The target is a type 11 methyltransferase from Ferrimonas, possibly a single domain of it. Its binding site spans strands rich in leucine and valine, nearby loops and one face of a helix.

Target sequence: MSEAVAECFGRAAAGYDQHATLQRRAAERLLQQARPAAQWLDLGTGTGYVARGLPAQQVLALDLALPMLQQAQCLGTPNPVCGDITALPVQASSVDGIAANLSLQWCRPLSETLPKLAKVIRPGGQLLATLPLAHTFPELQPLAQQGVLACNRFADEAGLSQVLSQSGWAEWQLTPFTEVVHFADVRTLLAHFKATGAHHSAQRQAGLRGRAWWRRLNDHLNQHRQAQGIPLTWQLVLVEATR

Starting nanobody: QVQLVESGGGSVQAGGSLRLSCAASGNISSIKTVGWFRQAPGKEREGVAALLISFGYPYYADSVKGRFTVSLDNAKNTVYLQMNSLKPEDTALYYCAALIKNGSINLLNEELYDYWGQGTQVTVSA

The two are predicted to dock like this:
Amino acid sequence: MSEAVAECFGRAAAGYDQHATLQRRAAERLLQQARPAAQWLDLGTGTGYVARGLPAQQVLALDLALPMLQQAQCLGTPNPVCGDITALPVQASSVDGIAANLSLQWCRPLSETLPKLAKVIRPGGQLLATLPLAHTFPELQPLAQQGVLACNRFADEAGLSQVLSQSGWAEWQLTPFTEVVHFADVRTLLAHFKATGAHHSAQRQAGLRGRAWWRRLNDHLNQHRQAQGIPLTWQLVLVEATR
Amino acid sequence: QVQLVESGGGSVQAGGSLRLSCAASGNISSIKTVGWFRQAPGKEREGVAALLISFGYPYYADSVKGRFTVSLDNAKNTVYLQMNSLKPEDTALYYCAALIKNGSINLLNEELYDYWGQGTQVTVSA
């Protein structure tokens, strides 16, 4: 870690966690597919990891979270701008590429988002996105079936292909990949789960009757414990689309 | 070195429209962002709008969203501020400014800007 990067995170009291590691692994898969081009848009740039790695003459790095953008600026991210990725004031056919690393799942339905992105990209331009798939978190599946947890619904590969086919994309490729993250305890696993926005809270009752709920959750997840800790499996997809 | 000249100011009745121009000369290829600022008598200068040149990406203060539009004419090296539905509180000396560095989070922060025009007066009467 460079001295500048350590100093920046030290002042924000930010720690290095499994969330940041997951996002970097996904970003590296995305970046391997990025082709050199003049103008890239990085949607949901966070601390700017993808934006800084894109093979671009110019990058516009968008996020809604001002604290994340402040860190991105500190790290030297080009053109960090606070903006709503669901309401882009960007001209049609004005960028060569769009990158979205674990960020589009927070937007409106992909059936609304993907056509808008196709209009912004020039013909022949690239969309690179990483997204969770419907079967992500197999460790949580039994708890979700029992109503103990509520997870956000994600598309499967067929659903993504259907949306892309109806959204103005000429070609696409979906490359699934798996990332396993390990936690020392269930508390840190749930904090990670919540921080990624994959959690769909139906837990108003849990605050009132938390001990039995907590015990079931804790016992179930610890059944999966390995030497590295309690696993949480991300089933992800790299979306490569061409306009 | 960049030089900026504003024009298009004047007096209008409330509800009227004006278009300000910011003509750039000198090392114009270095300009990354053009900002519009205004200063009413006795008040601090405040950011109104900005345009990130290479992306055509506009940014507006909440007080002017929906009424003002920023745009670029590359052939004339001129940025426009179209001001519609003008109100008496829009009365101010309007400045354009150029930022020659990569953009920052808050493009309406006057401290970011490297070069400034001399200003053009806009007066909106009731």
């Amino acid at each position: 870690m460079s001295e500048a990067v350590a100093e920046c995170f030290g002042r924000a009291a930010a720690g290095y966690d499994q969330h940041a590691t997951l996002q970097r692994r996904a970003a590296e898969r995305l970046l391997q597919q990025a082709r050199p081009a003049a103008q890239w848009l990085d949607l949901g740039t966070g601390t700017g990891y993808v934006a800084r790695g894109l093979p671009a003459q110019q990058v516009l790095a968008l996020d809604l979270a001002l604290p994340m953008l402040q860190q991105a600026q500190c790290l030297g991210t080009p053109n960090p701008v606070c903006g709503d990725i669901t309401a882009l004031p960007v001209q049609a056919s004005s960028v060569d590429g769009i990158a979205a690393n674990l960020s589009l799942q927070w937007c409106r339905p992909l059936s609304e988002t993907l056509p808008k992105l196709a209009k912004v990209i020039r013909p022949g331009g690239q969309l690179l996105a990483t997204l969770p798939l419907a079967h992500t978190f197999p460790e949580l599946q039994p708890l979700a079936q029992q109503g103990v947890l509520a997870c956000n619904r994600f598309a499967d590969e067929a659903g993504l292909s259907q949306v892309l086919s109806q959204s103005g994309w000429a070609e696409w490729q979906l490359t699934p990949f798996t990332e396993v993250v390990h936690f020392a305890d269930v508390r840190t696993l749930l904090a990670h789960f919540k921080a990624t926005g994959a959690h769909h809270s139906a837990q108003r009752q849990a605050g009132l009757r938390g001990r039995a709920w907590w015990r079931r959750l804790n016992d179930h997840l610890n059944q999966h414990r390995q030497a590295q800790g309690i696993p949480l499996t991300w089933q992800l997809v790299l979306v490569e689309a061409t306009r | 070195q960049v030089q900026l000249v504003e024009s298009g100011g004047g007096s209008v009745q409330a509800g009227g429209s004006l278009r300000l121009s910011c003509a750039a000369s000198g090392n114009i290829s270095s300009i990354k962002t053009v900002g519009w600022f205004r200063q009413a008598p006795g008040k601090e200068r405040e950011g109104v709008a900005a345009l990130l040149i290479s992306f055509g990406y506009p940014y507006y203060a909440d007080s002017v969203k929906g009424r003002f539009t920023v745009s670029l004419d590359n052939a004339k090296n001129t940025v426009y501020l179209q001001m519609n539905s003008l109100k008496p509180e829009d009365t101010a000396l309007y400045y354009c400014a150029a930022l020659i560095k990569n953009g920052s989070i808050n493009l309406l922060n006057e401290e970011l800007y490297d070069y400034w025009g001399q200003g053009t007066q806009v007066t909106v009467s009731a």

Numbering runs sequentially along each chain, without an antibody scheme. Initially, the binder's CDR2 lies over the target's strands and the loop around Pro89, while CDR3 reaches the helix around Leu69. Every gain, loss and tie below, like every structure, is computed rather than measured.

## Mutant 1

Problem: What does Tyr57Ser do in the binder's CDR2?

Solution: It ranks far worse than the start. Tyr57 rests against target Leu60, Leu62, Val81, Pro89 and Val90, whereas the mutant cannot be placed reliably. Serine is probably too small and polar for this hydrophobic patch.

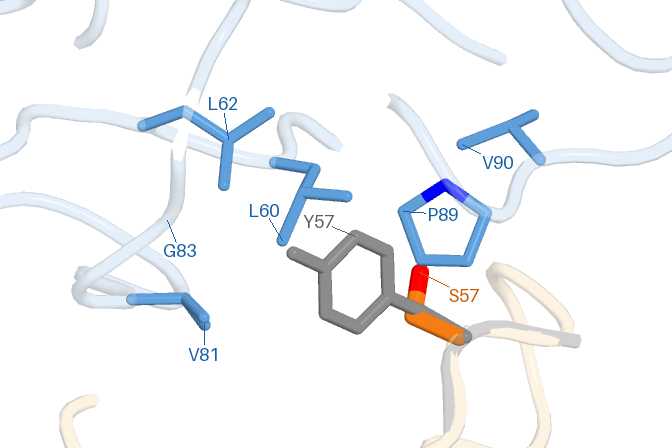
Tyr57Ser is overlaid on the earlier pose, with the old side chain gray, the new one orange and target residues, including Leu60, Val81 and Pro89, blue. These views use one predicted model apiece and draw its polar contacts as dashes; the description keeps to bonds found in a majority of the models.

## Mutant 2

Problem: How does Leu52Ile/Tyr59Gln, in CDR2, compare with the start?

Solution: It ranks better and becomes the current lead. Leu52 sits against target Asn79, while Ile52 grazes Leu60, Asn79 and Val81. Position 59 loses a faint contact with target Cys82. These small shifts do not explain the gain.

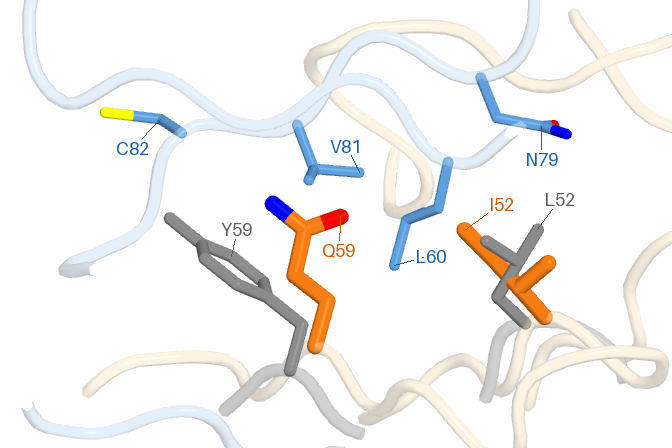
Leu52Ile/Tyr59Gln appears beside target Leu60, Asn79, Val81 and Cys82.

## Mutant 3

Problem: What follows from Tyr57Asp/Ser104Gly, which alters both loops?

Solution: The pair is expected to hurt greatly. In the current lead, Tyr57 covers its hydrophobic patch and Ser104 hydrogen-bonds to target Gln73; the mutant has no dependable pose. Burying aspartate's charge is plausibly costly, though either mutation could contribute.

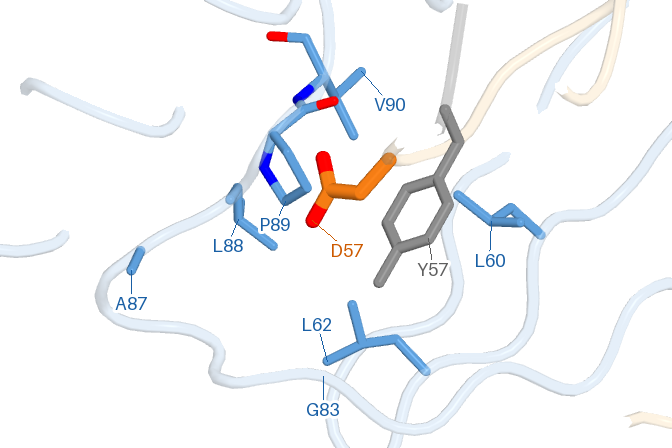
Tyr57Asp is overlaid on the earlier pose near target Leu60, Leu62, Pro89 and Val90.

## Mutant 4

Problem: How does Gly56Arg/Ile105Pro fare?

Solution: It is predicted to stabilize the complex, and both mutations are kept. Arg56 leans on target Gln91, which glycine only brushes. Pro105 retains isoleucine's packing against target Leu66, Leu69, Gln73 and Pro80, but loses Gln70 and the backbone hydrogen bond to Gln73. Binder Gly103 also loses its bond to target Asn79. Proline may compensate by stiffening CDR3, but neither mutation is tested alone.

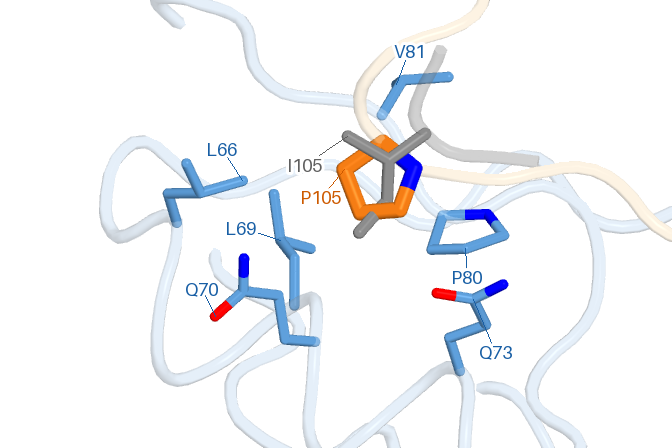
Ile105Pro faces target Leu66, Leu69, Gln70, Gln73 and Pro80.

## Mutant 5

Problem: What is the effect of Leu107Tyr in CDR3?

Solution: It is computed to be favorable and joins the current lead. Leucine makes no lasting contact, whereas tyrosine hydrogen-bonds to the backbone of target Pro80 and lies against Val81, probably adding an anchor. Binder Phe55 also gains contact with target Leu41.

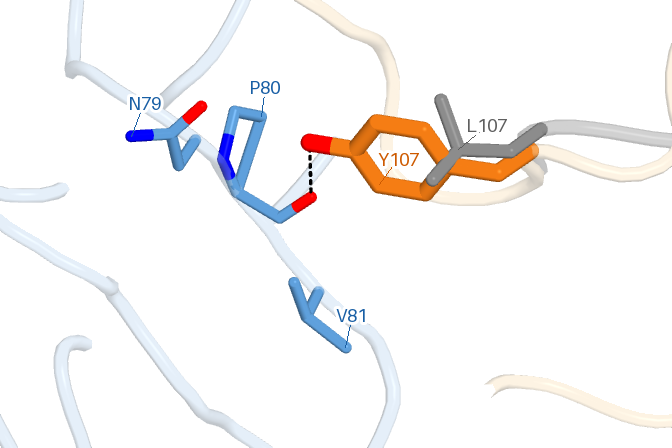
Leu107Tyr is shown with target Asn79, Pro80 and Val81.

## Mutant 6

Problem: What happens with Asn102Tyr in the same loop?

Solution: It ranks worse, so asparagine stays. Asn102 hydrogen-bonds to the target backbone at Thr77 and Asn79, while tyrosine finds no stable partner. A compact amide seems to suit this loop better than a bulky ring.

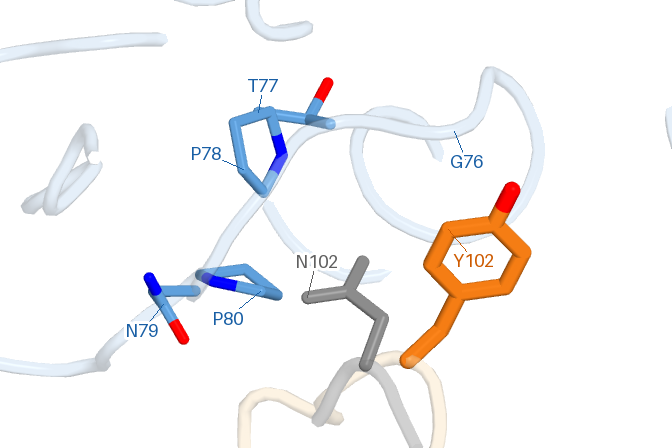
Asn102Tyr appears by the target stretch from Gly76 to Pro80.

## Mutant 7

Problem: How does the complex respond to Pro105Lys?

Solution: The mutation is predicted to destabilize it severely. Proline nestles against the target helix and Pro80, but with lysine no convincing arrangement emerges. A flexible, charged side chain is probably a poor match for the helix's leucines.

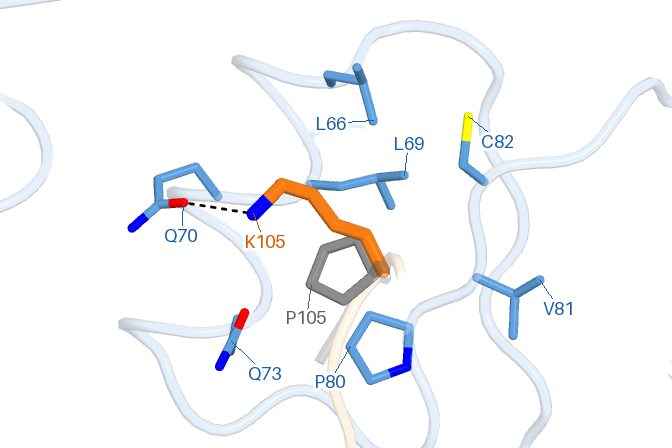
Pro105Lys is drawn with target Leu66, Leu69, Gln73 and Pro80.

## Mutant 8

Problem: Where does Arg56Gly/Tyr107Gly rank?

Solution: It ranks far worse than the current lead. Arg56 by now only skims target Pro89 and Gln91, and glycine still skims Pro89. Gly107 gives up both the bond to target Pro80 and the packing against Val81. That looks like the larger loss, though the effects are not separated.

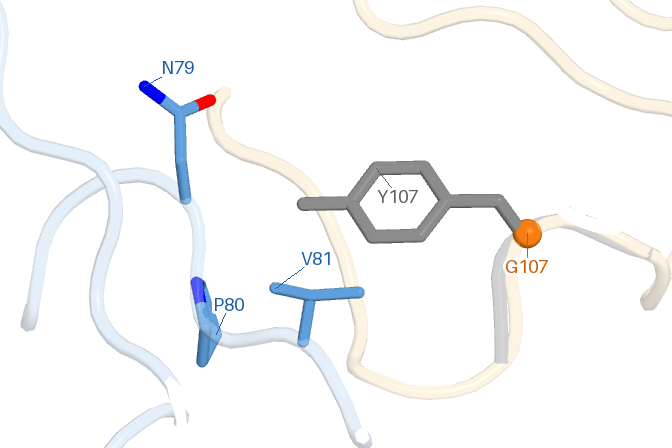
Tyr107Gly appears beside target Asn79, Pro80 and Val81.

## Mutant 9

Problem: What does Tyr107Phe do?

Solution: It is computed to be highly unfavorable. The ring still meets target Val81, but the hydrogen bond to Pro80 disappears. Since only the hydroxyl is removed, an aromatic ring here appears to need that polar attachment.

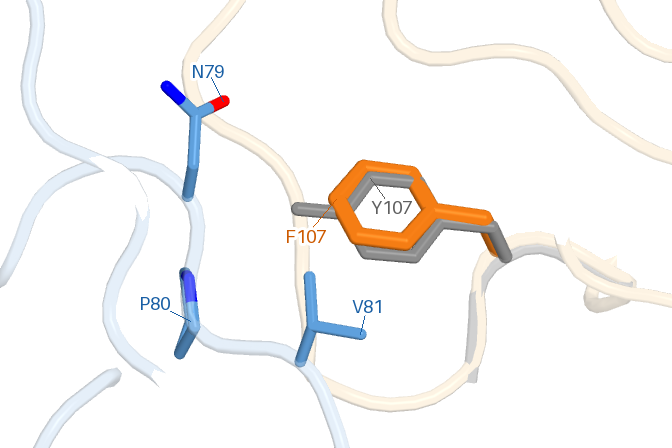
Tyr107Phe is shown near target Asn79, Pro80 and Val81.

## Mutant 10

Problem: How does Ile52Gly affect the design?

Solution: It is expected to hurt substantially. In the current lead, Ile52 has settled against target Leu60; with glycine, the binder's placement is uncertain. Removing the side chain may leave a gap or loosen CDR2.

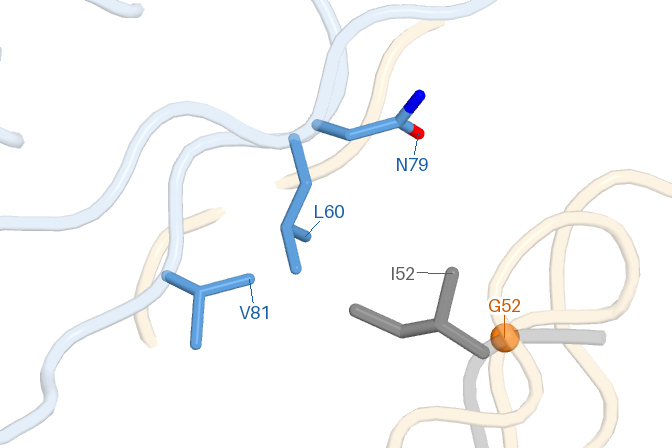
Ile52Gly is drawn beside target Leu60, Asn79 and Val81.

## Mutant 11

Problem: What comes of Ile52Val/Ser104Asn?

Solution: This pair ranks worse. The shorter Val52 only grazes target Leu60, Asn79 and Val81, while position 104 stays in marginal contact with Gln73 and Pro80. Binder Tyr107 gains packing against target Pro80. Looser contact at 52 is a plausible cause, but Asn104 may share the blame.

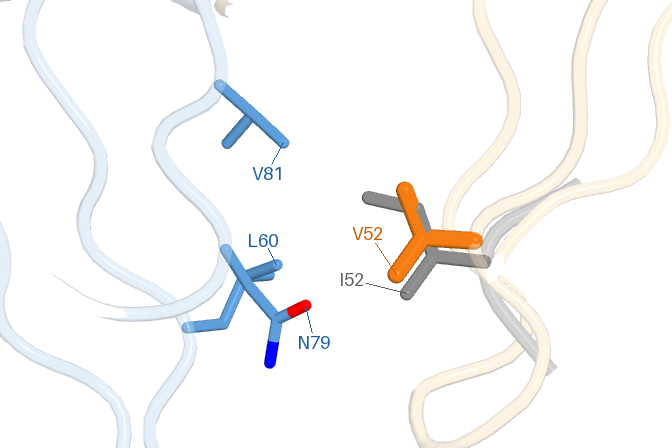
Ile52Val appears with target Leu60, Asn79 and Val81.

## Mutant 12

Problem: How does Phe55Met/Tyr107Arg compare with the current lead?

Solution: It is predicted to destabilize the complex greatly. Met55 keeps phenylalanine's contacts with target Gln39, Gln58, Val59 and Leu60 but misses Trp40, Leu41 and Val95. Arg107 bonds to target Pro80 without covering Val81.

Elsewhere, binder Asn102 loses its bonds to the target backbone, Pro105 trades target Gln73 for Val81, and Ser54 gains a hydrogen bond to target Gln58. Reduced packing at either mutated position could explain the drop.

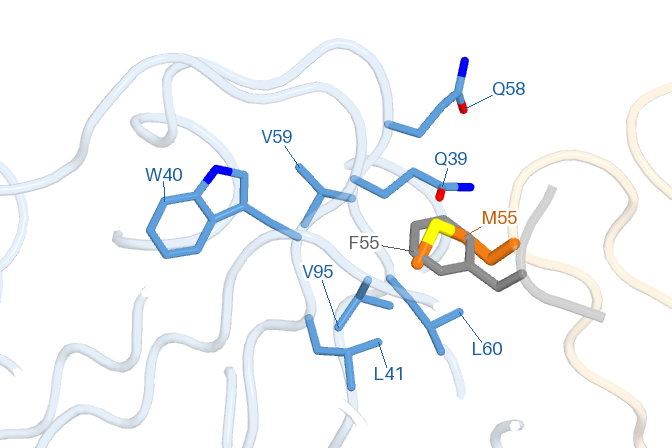
Phe55Met is shown among target Gln39, Trp40, Leu41, Leu60 and Val95.

## Mutant 13

Problem: What is predicted for Phe55Ile/Gln59Tyr?

Solution: The pair ranks far worse. In the current lead, Phe55 spreads across the target strands and Gln59 hydrogen-bonds to the backbone of target Cys82. The mutant yields no trustworthy pose, so its contacts cannot show which mutation matters.

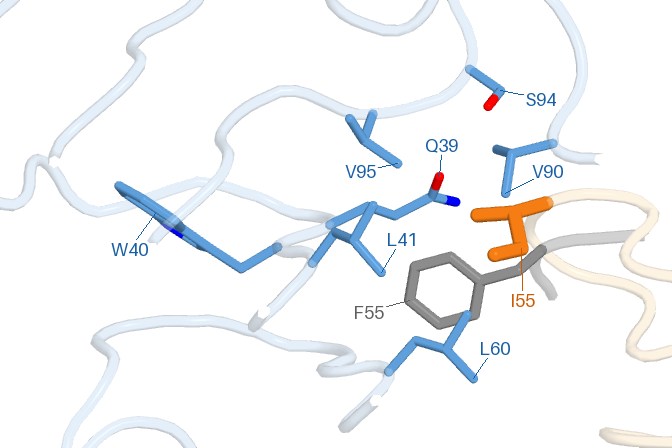
Phe55Ile is drawn with target Trp40, Leu41, Leu60 and Val95.

## Mutant 14

Problem: What results from Arg56Ser/Tyr107Leu?

Solution: It is expected to hurt. Ser56 brushes target Pro89 and Gln91 as arginine does, but Leu107 holds neither Pro80 nor Val81, and binder Phe55 loses target Leu41. The contacts do not explain why this costs less than Tyr107Phe.

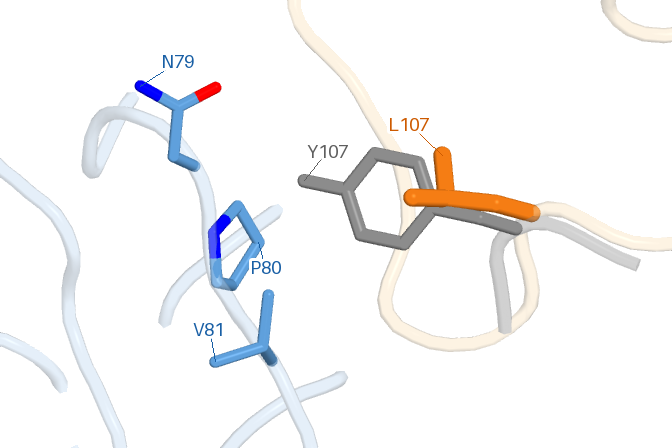
Tyr107Leu appears near target Asn79, Pro80 and Val81.

## Mutant 15

Problem: How does Arg56Lys fare?

Solution: It is computed to be roughly neutral, and arginine stays. Both side chains are long and positive, and both only skim target Pro89 and Gln91, which probably makes them interchangeable.

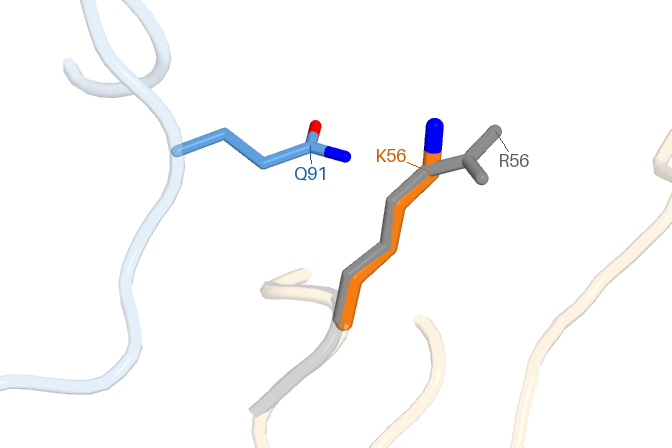
Arg56Lys is shown beside target Gln91.

## Mutant 16

Problem: What does Gln59Tyr do alone?

Solution: It ranks about the same, so glutamine remains. Packing against target Val81 replaces the bond to Cys82, and binder Tyr107 gains packing against target Pro80, apparently an even trade. This points to Phe55Ile as the main liability in mutant 13.

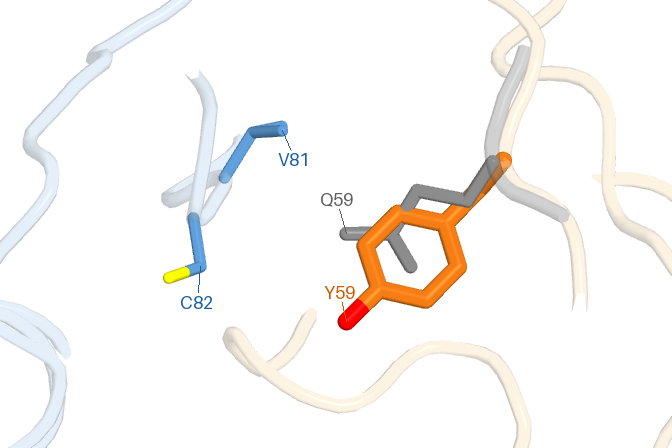
Gln59Tyr appears with target Val81 and Cys82.

## What the target wants

The best design carries Leu52Ile/Gly56Arg/Tyr59Gln/Ile105Pro/Leu107Tyr. It ranks far better than the start, and its interface is predicted with confidence.

Final sequence: QVQLVESGGGSVQAGGSLRLSCAASGNISSIKTVGWFRQAPGKEREGVAALIISFRYPQYADSVKGRFTVSLDNAKNTVYLQMNSLKPEDTALYYCAALIKNGSPNYLNEELYDYWGQGTQVTVSA

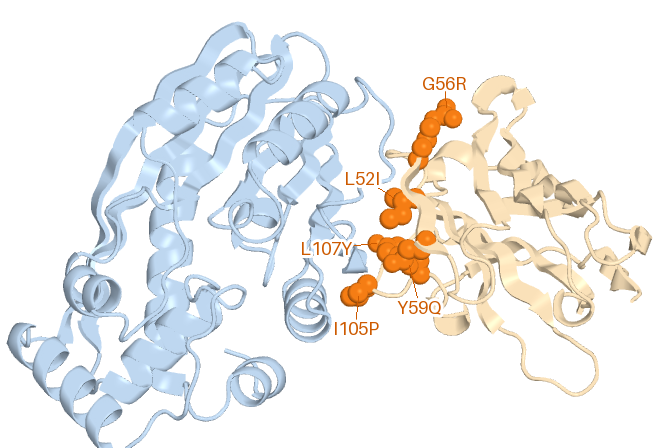
The final complex shows the target in pale blue and the binder in pale orange, with side chains that differ from the start as orange spheres.

In CDR2, the predictions favor aromatic cover for the target's hydrophobic strands: Phe55 over Trp40, Leu41, Leu60 and Val95, and Tyr57 over Leu62, Val81 and Pro89. Ile52 adds branched hydrophobic bulk against target Leu60.

In CDR3, they favor compact, nonpolar Pro105 against the helix, the small amide of Asn102 along the target backbone, and Tyr107, which combines a hydrogen bond to target Pro80 with packing against Val81.

Binder position 56 accepts arginine or lysine, and 59 accepts glutamine or tyrosine. The predictions argue against shrinking 52, removing the rings at 55 or 57, putting a bulky ring at 102 or lysine at 105, and giving up either the ring or the hydroxyl at 107.